The target is acyl carrier protein: MERAEIISQILAILEDVAEVSPEDVNENSVLMDDLDLSSMEILTIVADLEETFGLRIPEKELRNFVTIGDLVDYLAANAG

The starting antibody Fv, its heavy (H:) and light (L:) chains each numbered sequentially, is: VH: QVQLVESGPGLVQPSQSLSITCTVSGFSLSQYAVHWVRQSPGKGLEWLGVILYVGEVIYNAAFISRLSITKDNSKSQVFFKMNSLQPNDTAVYYCDRFTANGDYEYYWGQGTLVTVSA VL: DVLMTQSPLSLPVSLGDQASISCRSSQTLSGSKGRNYLEWYLQKPGQSPKLLIYKNSKLAYGVPDRFSGSGSGTDFTLKISRVEAEDLGVYYCFQRVHRPYTFGGGTKLEIK

Backbone model:
């Protein structure tokens, strides 16, 4: 899957789960500080990513997801 | 220093196409979305669409059949093309950079007046 | 589309007065997660609009604290505690909750 497609899917999930406007973010956006996401919203986003990309994300990886770019990098390496 | 500058044709004949180039500086199109808004006496301010940092476009559904927004990140340019112009499309057209990463420093271009002759 | 209705259309004031501008939306701007994206702009003659307020009530950079925004749901208010000459112009509310994003029709703040 192309990186741009991965990004588009992540942005759609961010909007659906947390009402984050896709025009207000980029790969450097910090999930908690810049986007005001709660830990619960991040967990929901990860669960939706697992379903969308058909993969499981080990719990130990969750602490590595600081920015949108961290999500993109993980999915680019593991979903395809 | 962040800046956006619209360059358009000024006068357009009815049923013709409008092309506007937005040239940006002080930020990267690979990191910020660019919005398009127009302002007219009859309809006020209207949001037309946005091109995302990834290159995907979200259009106002009222314009989607005749509007195309594209960009070239390496040239720092966003391209606005609208077909089938009518006199009520006369407006000042703006390209705008809104927030990313929570910065809430918004920048609007100076706008370019487009007149469609009656 | 969400209709944004501003009142009054024109607001004549004397310098130093308090001013209050209303914006009403045809749909709630409170998202299901409690987030709100109502913004206020001031446009002075010959200039592009400038952001005053974001997220209903937060002051944009460099905006003096005599401006305040309040409201939720469908009813929003911009207040100016003591109008100064630099505050004259047209005020617009703008919602970024429901696509297409929409502006109010404007309120002109002017001298009596």
């Amino acid at each position: 899957m192309e990186r741009a497609e991965i990004i588009s899917q992540i942005l759609a999930i961010l909007e659906d789960v947390a009402e984050v406007s896709p025009e207000d973010v980029n790969e450097n956006s910090v999930l908690m500080d810049d986007l005001d996401l709660s830990s619960m919203e991040i967990l929901t986003i990860v669960a939706d990513l697992e379903e969308t990309f058909g993969l499981r994300i080990p719990e130990k990886e969750l602490r590595n997801f600081v920015t949108i770019g961290d999500l993109v990098d993980y999915l680019a390496a593991n979903a395809g | 220093q962040v800046q956006l500058v619209e360059s358009g044709p000024g006068l357009v004949q009815p049923s013709q196409s409008l092309s506007i180039t937005c040239t940006v500086s002080g930020f990267s199109l690979s990191q910020y979305a660019v919005h398009w808004v127009r302002q007219s006496p009859g309809k006020g301010l209207e949001w037309l669409g946005v091109i995302l940092y990834v290159g995907e476009v979200i259009y106002n559904a009222a314009f989607i059949s005749r509007l195309s927004i594209t960009k070239d990140n390496s040239k720092s340019q966003v391209f606005f093309k609208m077909n089938s112009l009518q006199p009520n499309d006369t407006a000042v057209y703006y390209c705008d950079r809104f927030t990313a990463n929570g910065d809430y420093e918004y920048y609007w271009g100076q706008g370019t007046l487009v007149t469609v002759s009656a | 589309d969400v209709l944004m209705t501003q009142s009054p259309l024109s607001l004549p004031v004397s310098l130093g007065d308090q001013a209050s501008i209303s914006c009403r939306s045809s749909q709630t701007l409170s998202g299901s997660k409690g987030r709100n994206y109502l913004e206020w702009y001031l446009q002075k003659p010959g200039q592009s609009p400038k952001l005053l307020i974001y997220k209903n009530s937060k002051l944009a950079y460099g905006v003096p604290d005599r401006f305040s925004g309040s409201g939720s749901g469908t009813d929003f208010t911009l207040k100016i505690s003591r109008v100064e000459a630099e505050d004259l112009g047209v005020y617009y509310c703008f919602q970024r909750v429901h696509r297409p994003y929409t502006f109010g029709g404007g309120t002109k703040l002017e001298i009596k």

Every structure and every gain, loss or tie below is computed rather than measured.

## Mutant 1

This mutant has valine in place of H:Leu52, arginine in place of H:Tyr53 and tyrosine in place of L:Arg99. On the target (unprefixed residues), H:Leu52 rests against Pro22 and Glu23, H:Tyr53 covers Ile7 and Val25 to Glu27, and L:Arg99 salt-bridges Glu15 and Glu23.

Carrying these swaps, the binder is predicted to interact far more weakly than the reference, the best design so far. No reliable pose emerges; disturbing both packing and charge pairing may be responsible.

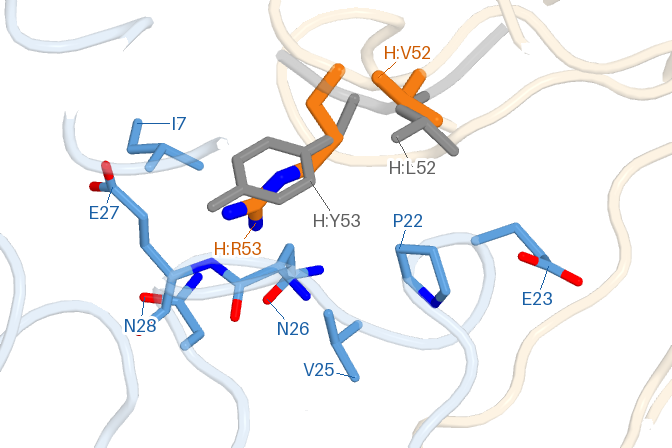
Arginine at H:53 and valine at H:52, overlaid on the earlier pose near Ile7 and Glu23, with old side chains gray, new orange and target residues blue. Only one of the repeated predictions is pictured each time, with dashes for its possible hydrogen bonds; the text counts only contacts that most of the models share.

## Mutant 2

Valine goes in place of H:Ala33, which touches Glu23, and glutamine in place of H:Asn101, which hydrogen-bonds to Asp24, Asn26 and Ser29.

Predicted binding is greatly diminished. Valine still touches Glu23, but glutamine keeps only the Asn26 bond and leans on Asn28. Its extra methylene may misalign the amide.

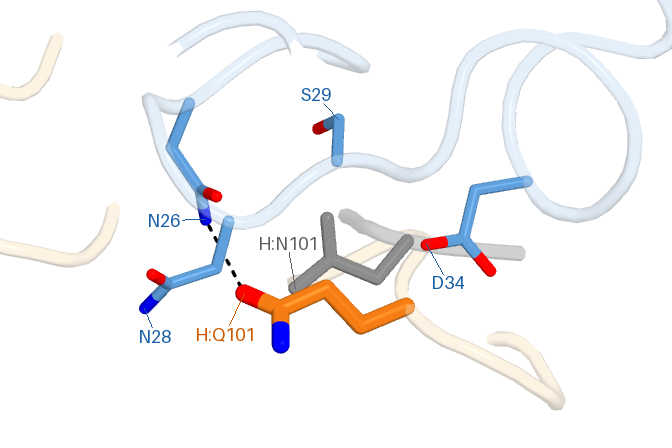
Glutamine at H:101, with Asn26, Asn28 and Ser29.

## Mutant 3

The swaps are valine in place of both H:Tyr53, beside helical Ile7, and L:Gly34, which grazes Glu19, and tryptophan in place of the salt-bridging L:Arg99.

Modelled binding trails the reference badly. H:Val53 only brushes Ile7 and Val25, L:Val34 finds no stable partner, and tryptophan makes glancing contacts. Lost packing and salt bridges probably both count.

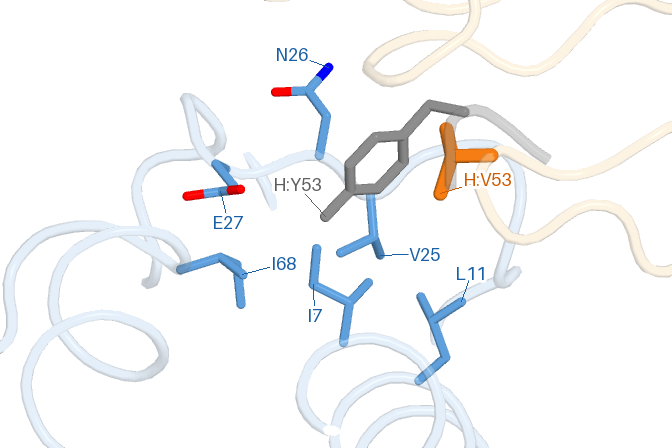
Valine at H:53, with Ile7, Leu11 and Val25.

## Mutant 4

Here aspartate stands in place of H:Gly102, near Asp34; leucine in place of L:Lys33, which contacts Ala18 and Glu19; and glutamine in place of L:Arg99, partner of Glu15 and Glu23.

The computed interaction is much weaker. Aspartate confronts Asp34, leucine retains only Ala18, and glutamine scarcely reaches Glu15. Each swap makes the binder more negative, which likely suits this acidic surface poorly.

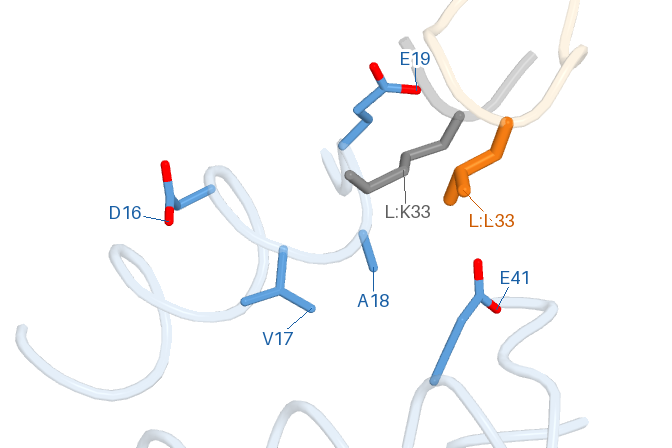
Leucine at L:33, with Ala18, Glu19 and Glu41.

## Mutant 5

This mutant has threonine in place of H:Gln31, whose backbone bonds to Asn26, and tryptophan in place of H:Ala33, beside Glu23.

Expected binding falls sharply, and no dependable pose is found. An indole may be too bulky where a methyl group already meets the target.

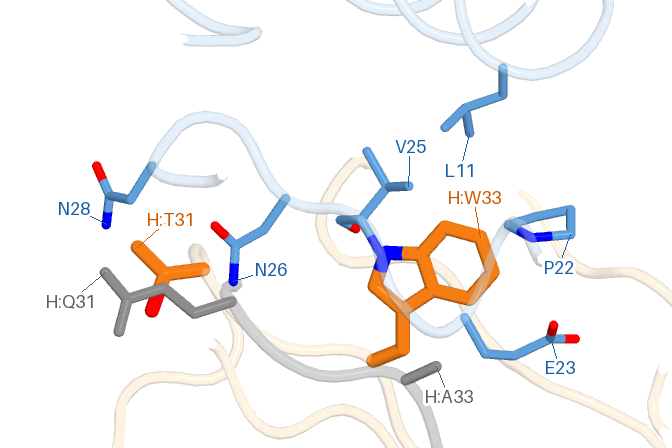
Tryptophan at H:33 and threonine at H:31, with Glu23 and Asn26.

## Mutant 6

Leucine goes in place of H:Tyr53, which spans Ile7 and Val25 to Glu27; threonine in place of L:Gly34, near Glu19; and phenylalanine in place of L:Tyr101, which hydrogen-bonds to Glu23.

Predicted binding falls short of the reference. Leucine covers only Ile7 and Asn26, threonine skims Asp36, and phenylalanine touches Glu23 without the hydroxyl needed to bond. Reduced packing or the missing bond could explain the decline.

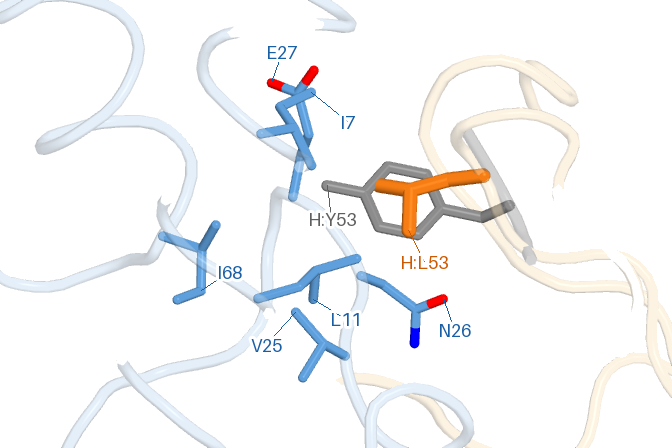
Leucine at H:53, with Ile7, Val25 and Asn26.

## Mutant 7

The swaps are phenylalanine in place of H:Tyr53, against Ile7 and the Val25 loop, and arginine in place of both L:Gly31, which grazes Glu19, and L:Lys33, which contacts Ala18 and Glu19.

Carrying them, the binder is predicted to interact more strongly, and it becomes the reference. Phenylalanine keeps the tyrosine's contacts and adds Leu11. L:Arg31 bonds to the Glu19 backbone, while L:Arg33 bonds to the backbones of Ala18 and Asp36 and takes over the Glu41 salt bridge from L:Arg35. L:Lys55 loses its bridge to Asp36. Fuller nonpolar packing and arginine's multiple hydrogen-bond donors may both help.

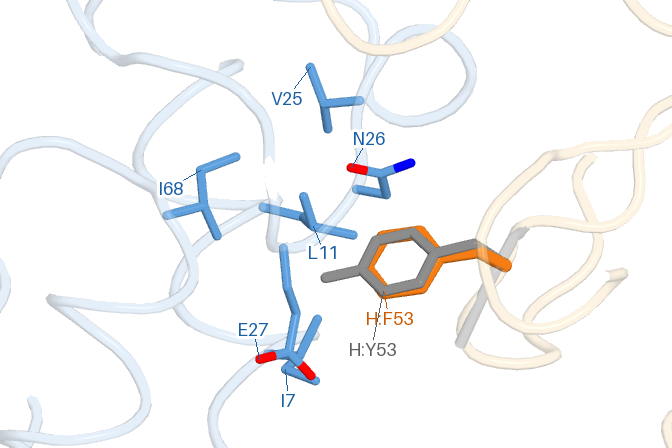
Phenylalanine at H:53, with Ile7, Leu11 and Val25.

## Mutant 8

Arginine stands in place of H:Val50 and glutamate in place of L:Tyr101. Both original residues contact Glu23, the tyrosine through a hydrogen bond.

Computed binding is strongly reduced. Arginine forms no salt bridge, merely brushing Pro22 and Glu23. The new glutamate sits close to Glu23 and probably repels it.

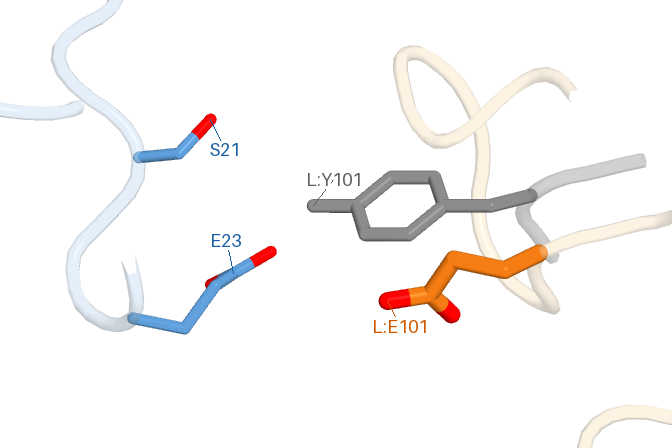
Glutamate at L:101, with Ser21 and Glu23.

## Mutant 9

This mutant has tyrosine in place of H:Ala100, which skims Asp24 and Asn26, and glycine in place of L:Arg33, which holds Ala18, Asp36 and Glu41.

Modelled binding lags behind the reference. Tyrosine lies against Asp24, Val25 and Leu35 and bonds to the Asp34 backbone, but glycine makes no lasting contact. Losing the arginine plausibly outweighs the added packing.

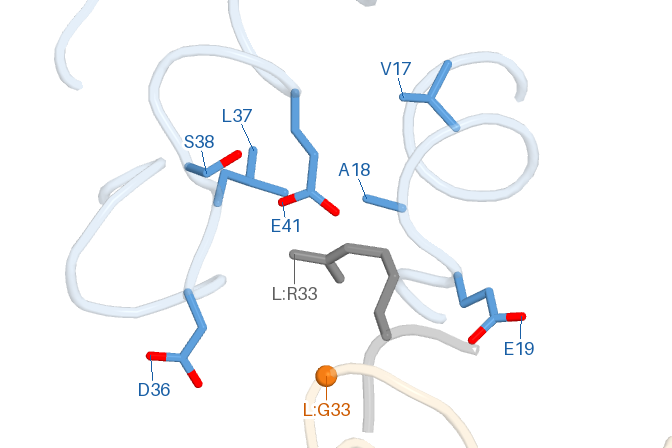
Glycine at L:33, with Ala18, Asp36 and Glu41.

## Mutant 10

Isoleucine goes in place of H:Phe53, which covers Ile7, Leu11 and Val25 to Glu27, and tyrosine in place of H:Asn101, bonded to Asn26 and Ser29.

The predicted interaction roughly matches that of the reference, which is retained. Isoleucine only grazes Ile7 and Val25. Tyrosine, however, nestles against Val20, Asp24, Val25, Asp34 and Leu35 and bonds to Ser21, Asp24 and Ser29. A gain at one site may offset a loss at the other.

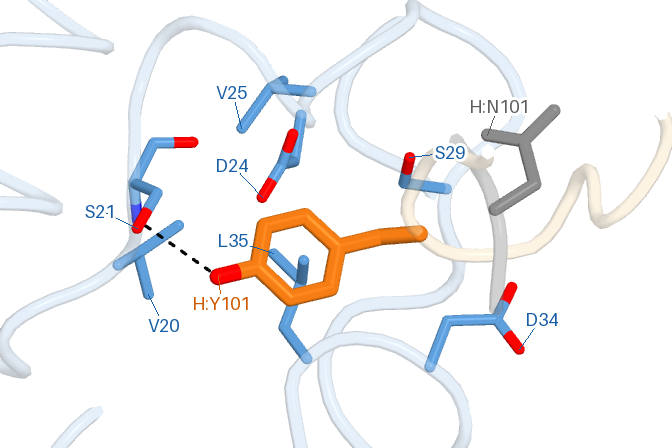
Tyrosine at H:101, with Val20, Ser21, Asp24 and Leu35.

## Mutant 11

The swaps are asparagine in place of H:Ala33, beside Glu23; tryptophan in place of H:Val54, against Ala4 and Ile7; and isoleucine in place of L:Arg35, against Asp36.

Expected binding drops steeply. Yet asparagine bonds to the Glu23 and Val25 backbones, tryptophan adds Ser8, Leu11 and Pro22, and isoleucine still touches Asp36. These contacts do not explain the result, although H:Gln31 and H:Asn101 both release Asn26, suggesting that extra bulk displaces the neighboring loops.

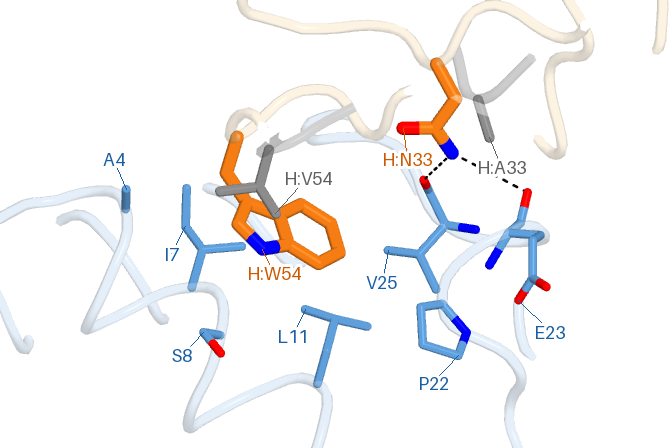
Tryptophan at H:54 and asparagine at H:33, with Ile7, Leu11 and Glu23.

## Mutant 12

Aspartate stands in place of H:Gln31, whose backbone bonds to Asn26, and arginine in place of L:Ser32, now only lightly touching Glu19.

Predicted binding surpasses that of the reference, so both swaps are carried forward. Aspartate preserves the Asn26 bond and L:Arg32 bonds to Glu19 through its backbone, while L:Arg33 loses its Ala18 bond. The contacts explain little, but another positive charge near this acidic patch may help.

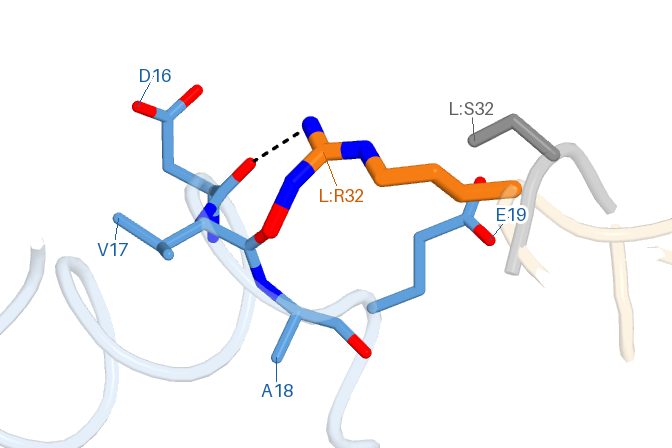
Arginine at L:32, with Asp16, Ala18 and Glu19.

## Mutant 13

This mutant has tyrosine in place of H:His35, against Glu23, and threonine in place of H:Glu56, which hydrogen-bonds to Ser8.

With these swaps, the computed interaction is weaker. Threonine keeps the Ser8 bond and tyrosine adds one to Glu23, but H:Val50 loses touch with that glutamate. The larger ring may crowd the site.

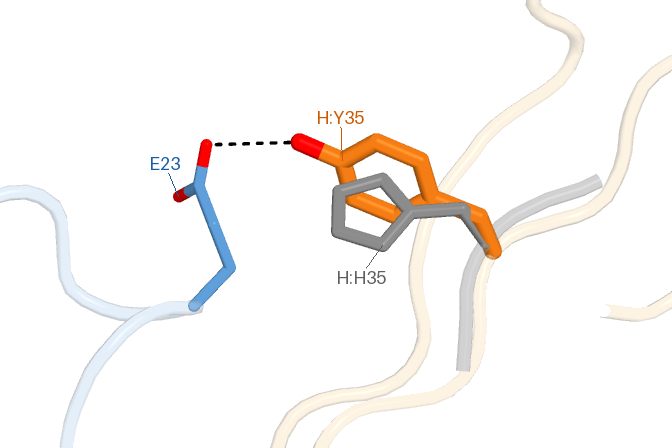
Tyrosine at H:35, with Glu23.

## Mutant 14

Glycine goes in place of both H:Asp31, backbone-bonded to Asn26, and H:Asn101, bonded to Asp24, Asn26 and Ser29.

Modelled binding is greatly diminished. The glycines merely brush Asn26 and Asp34, respectively, and L:Arg96 loses its salt bridge to Glu23. Removing the asparagine's bonds and loosening both loops probably weakens the hold on this stretch.

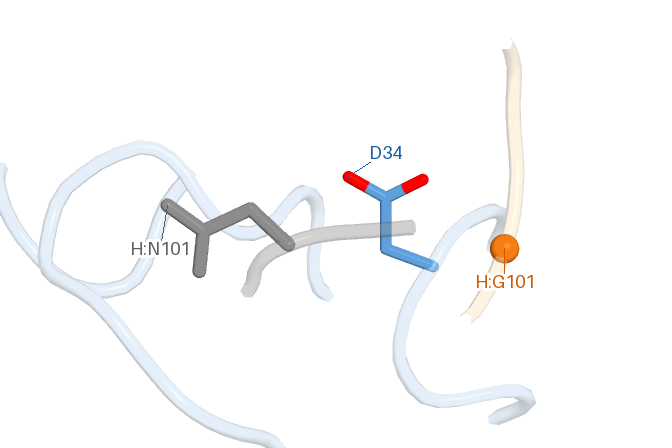
Glycine at H:101 near Asp34, with the old binder overlaid on the new pose.

## Mutant 15

The swaps are serine in place of H:Leu52, against Pro22 and Glu23; arginine in place of H:Ala100, near Asp24 and Asn26; and lysine in place of L:Arg33, which bridges Asp36 and Glu41.

Predicted binding falls far behind the reference. The new arginine bridges Asp36 and bonds to Asp24, Ser29 and Asp34, but serine loses steady contact and lysine bonds only to Ser38. Those losses likely dominate.

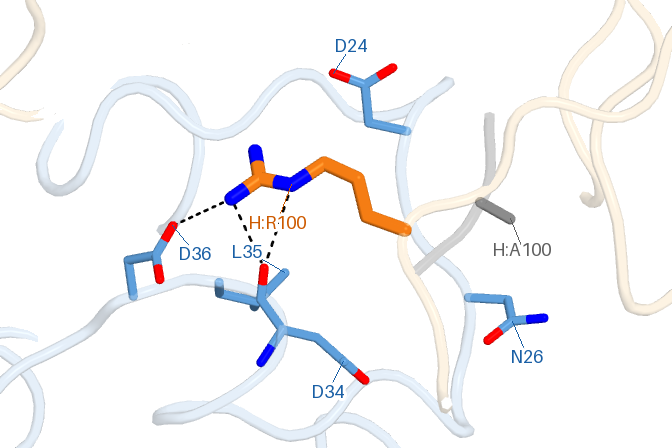
Arginine at H:100, with Asp24, Asp34 and Asp36.

## What the target wants

The best design is mutant 12, which differs from the start by H:Asp31, H:Phe53, L:Arg31, L:Arg32 and L:Arg33: VH: QVQLVESGPGLVQPSQSLSITCTVSGFSLSDYAVHWVRQSPGKGLEWLGVILFVGEVIYNAAFISRLSITKDNSKSQVFFKMNSLQPNDTAVYYCDRFTANGDYEYYWGQGTLVTVSA VL: DVLMTQSPLSLPVSLGDQASISCRSSQTLSRRRGRNYLEWYLQKPGQSPKLLIYKNSKLAYGVPDRFSGSGSGTDFTLKISRVEAEDLGVYYCFQRVHRPYTFGGGTKLEIK

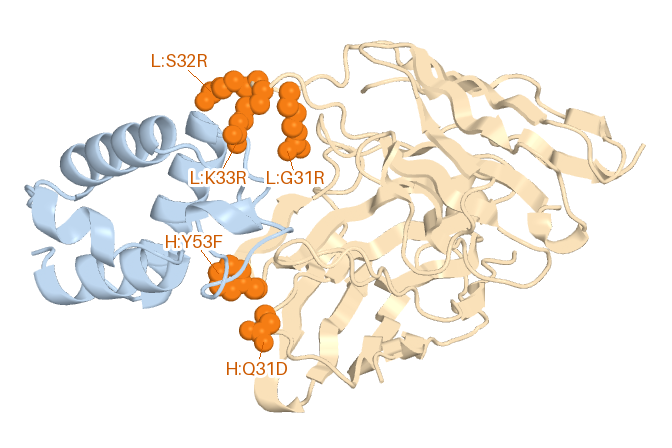
The final complex, target pale blue and binder pale orange, with changed side chains as orange spheres.

No swap is tested alone, so individual roles remain inferences. The predictions favor positive light-chain residues facing the target's acidic surface: arginines at L:31 to L:33 and L:35 for Glu19, Asp36 and Glu41, and at L:96 and L:99 for Glu15, Glu23 and Asp24. Around Glu23, they favor a small H:Ala33, with H:His35, H:Val50 and the hydrogen-bonding L:Tyr101 intact.

The heavy chain appears best served by nonpolar H:Leu52, H:Phe53 and H:Val54 over Pro22 and the Ile7 helix. H:101 needs to engage the loop from Asp24 to Ser29, as asparagine does and tyrosine also can.

The predictions discourage acids directly facing Glu23 or Asp34, enlarging H:Ala33, replacing L:Arg99, and accepting new contacts at the expense of these established ones.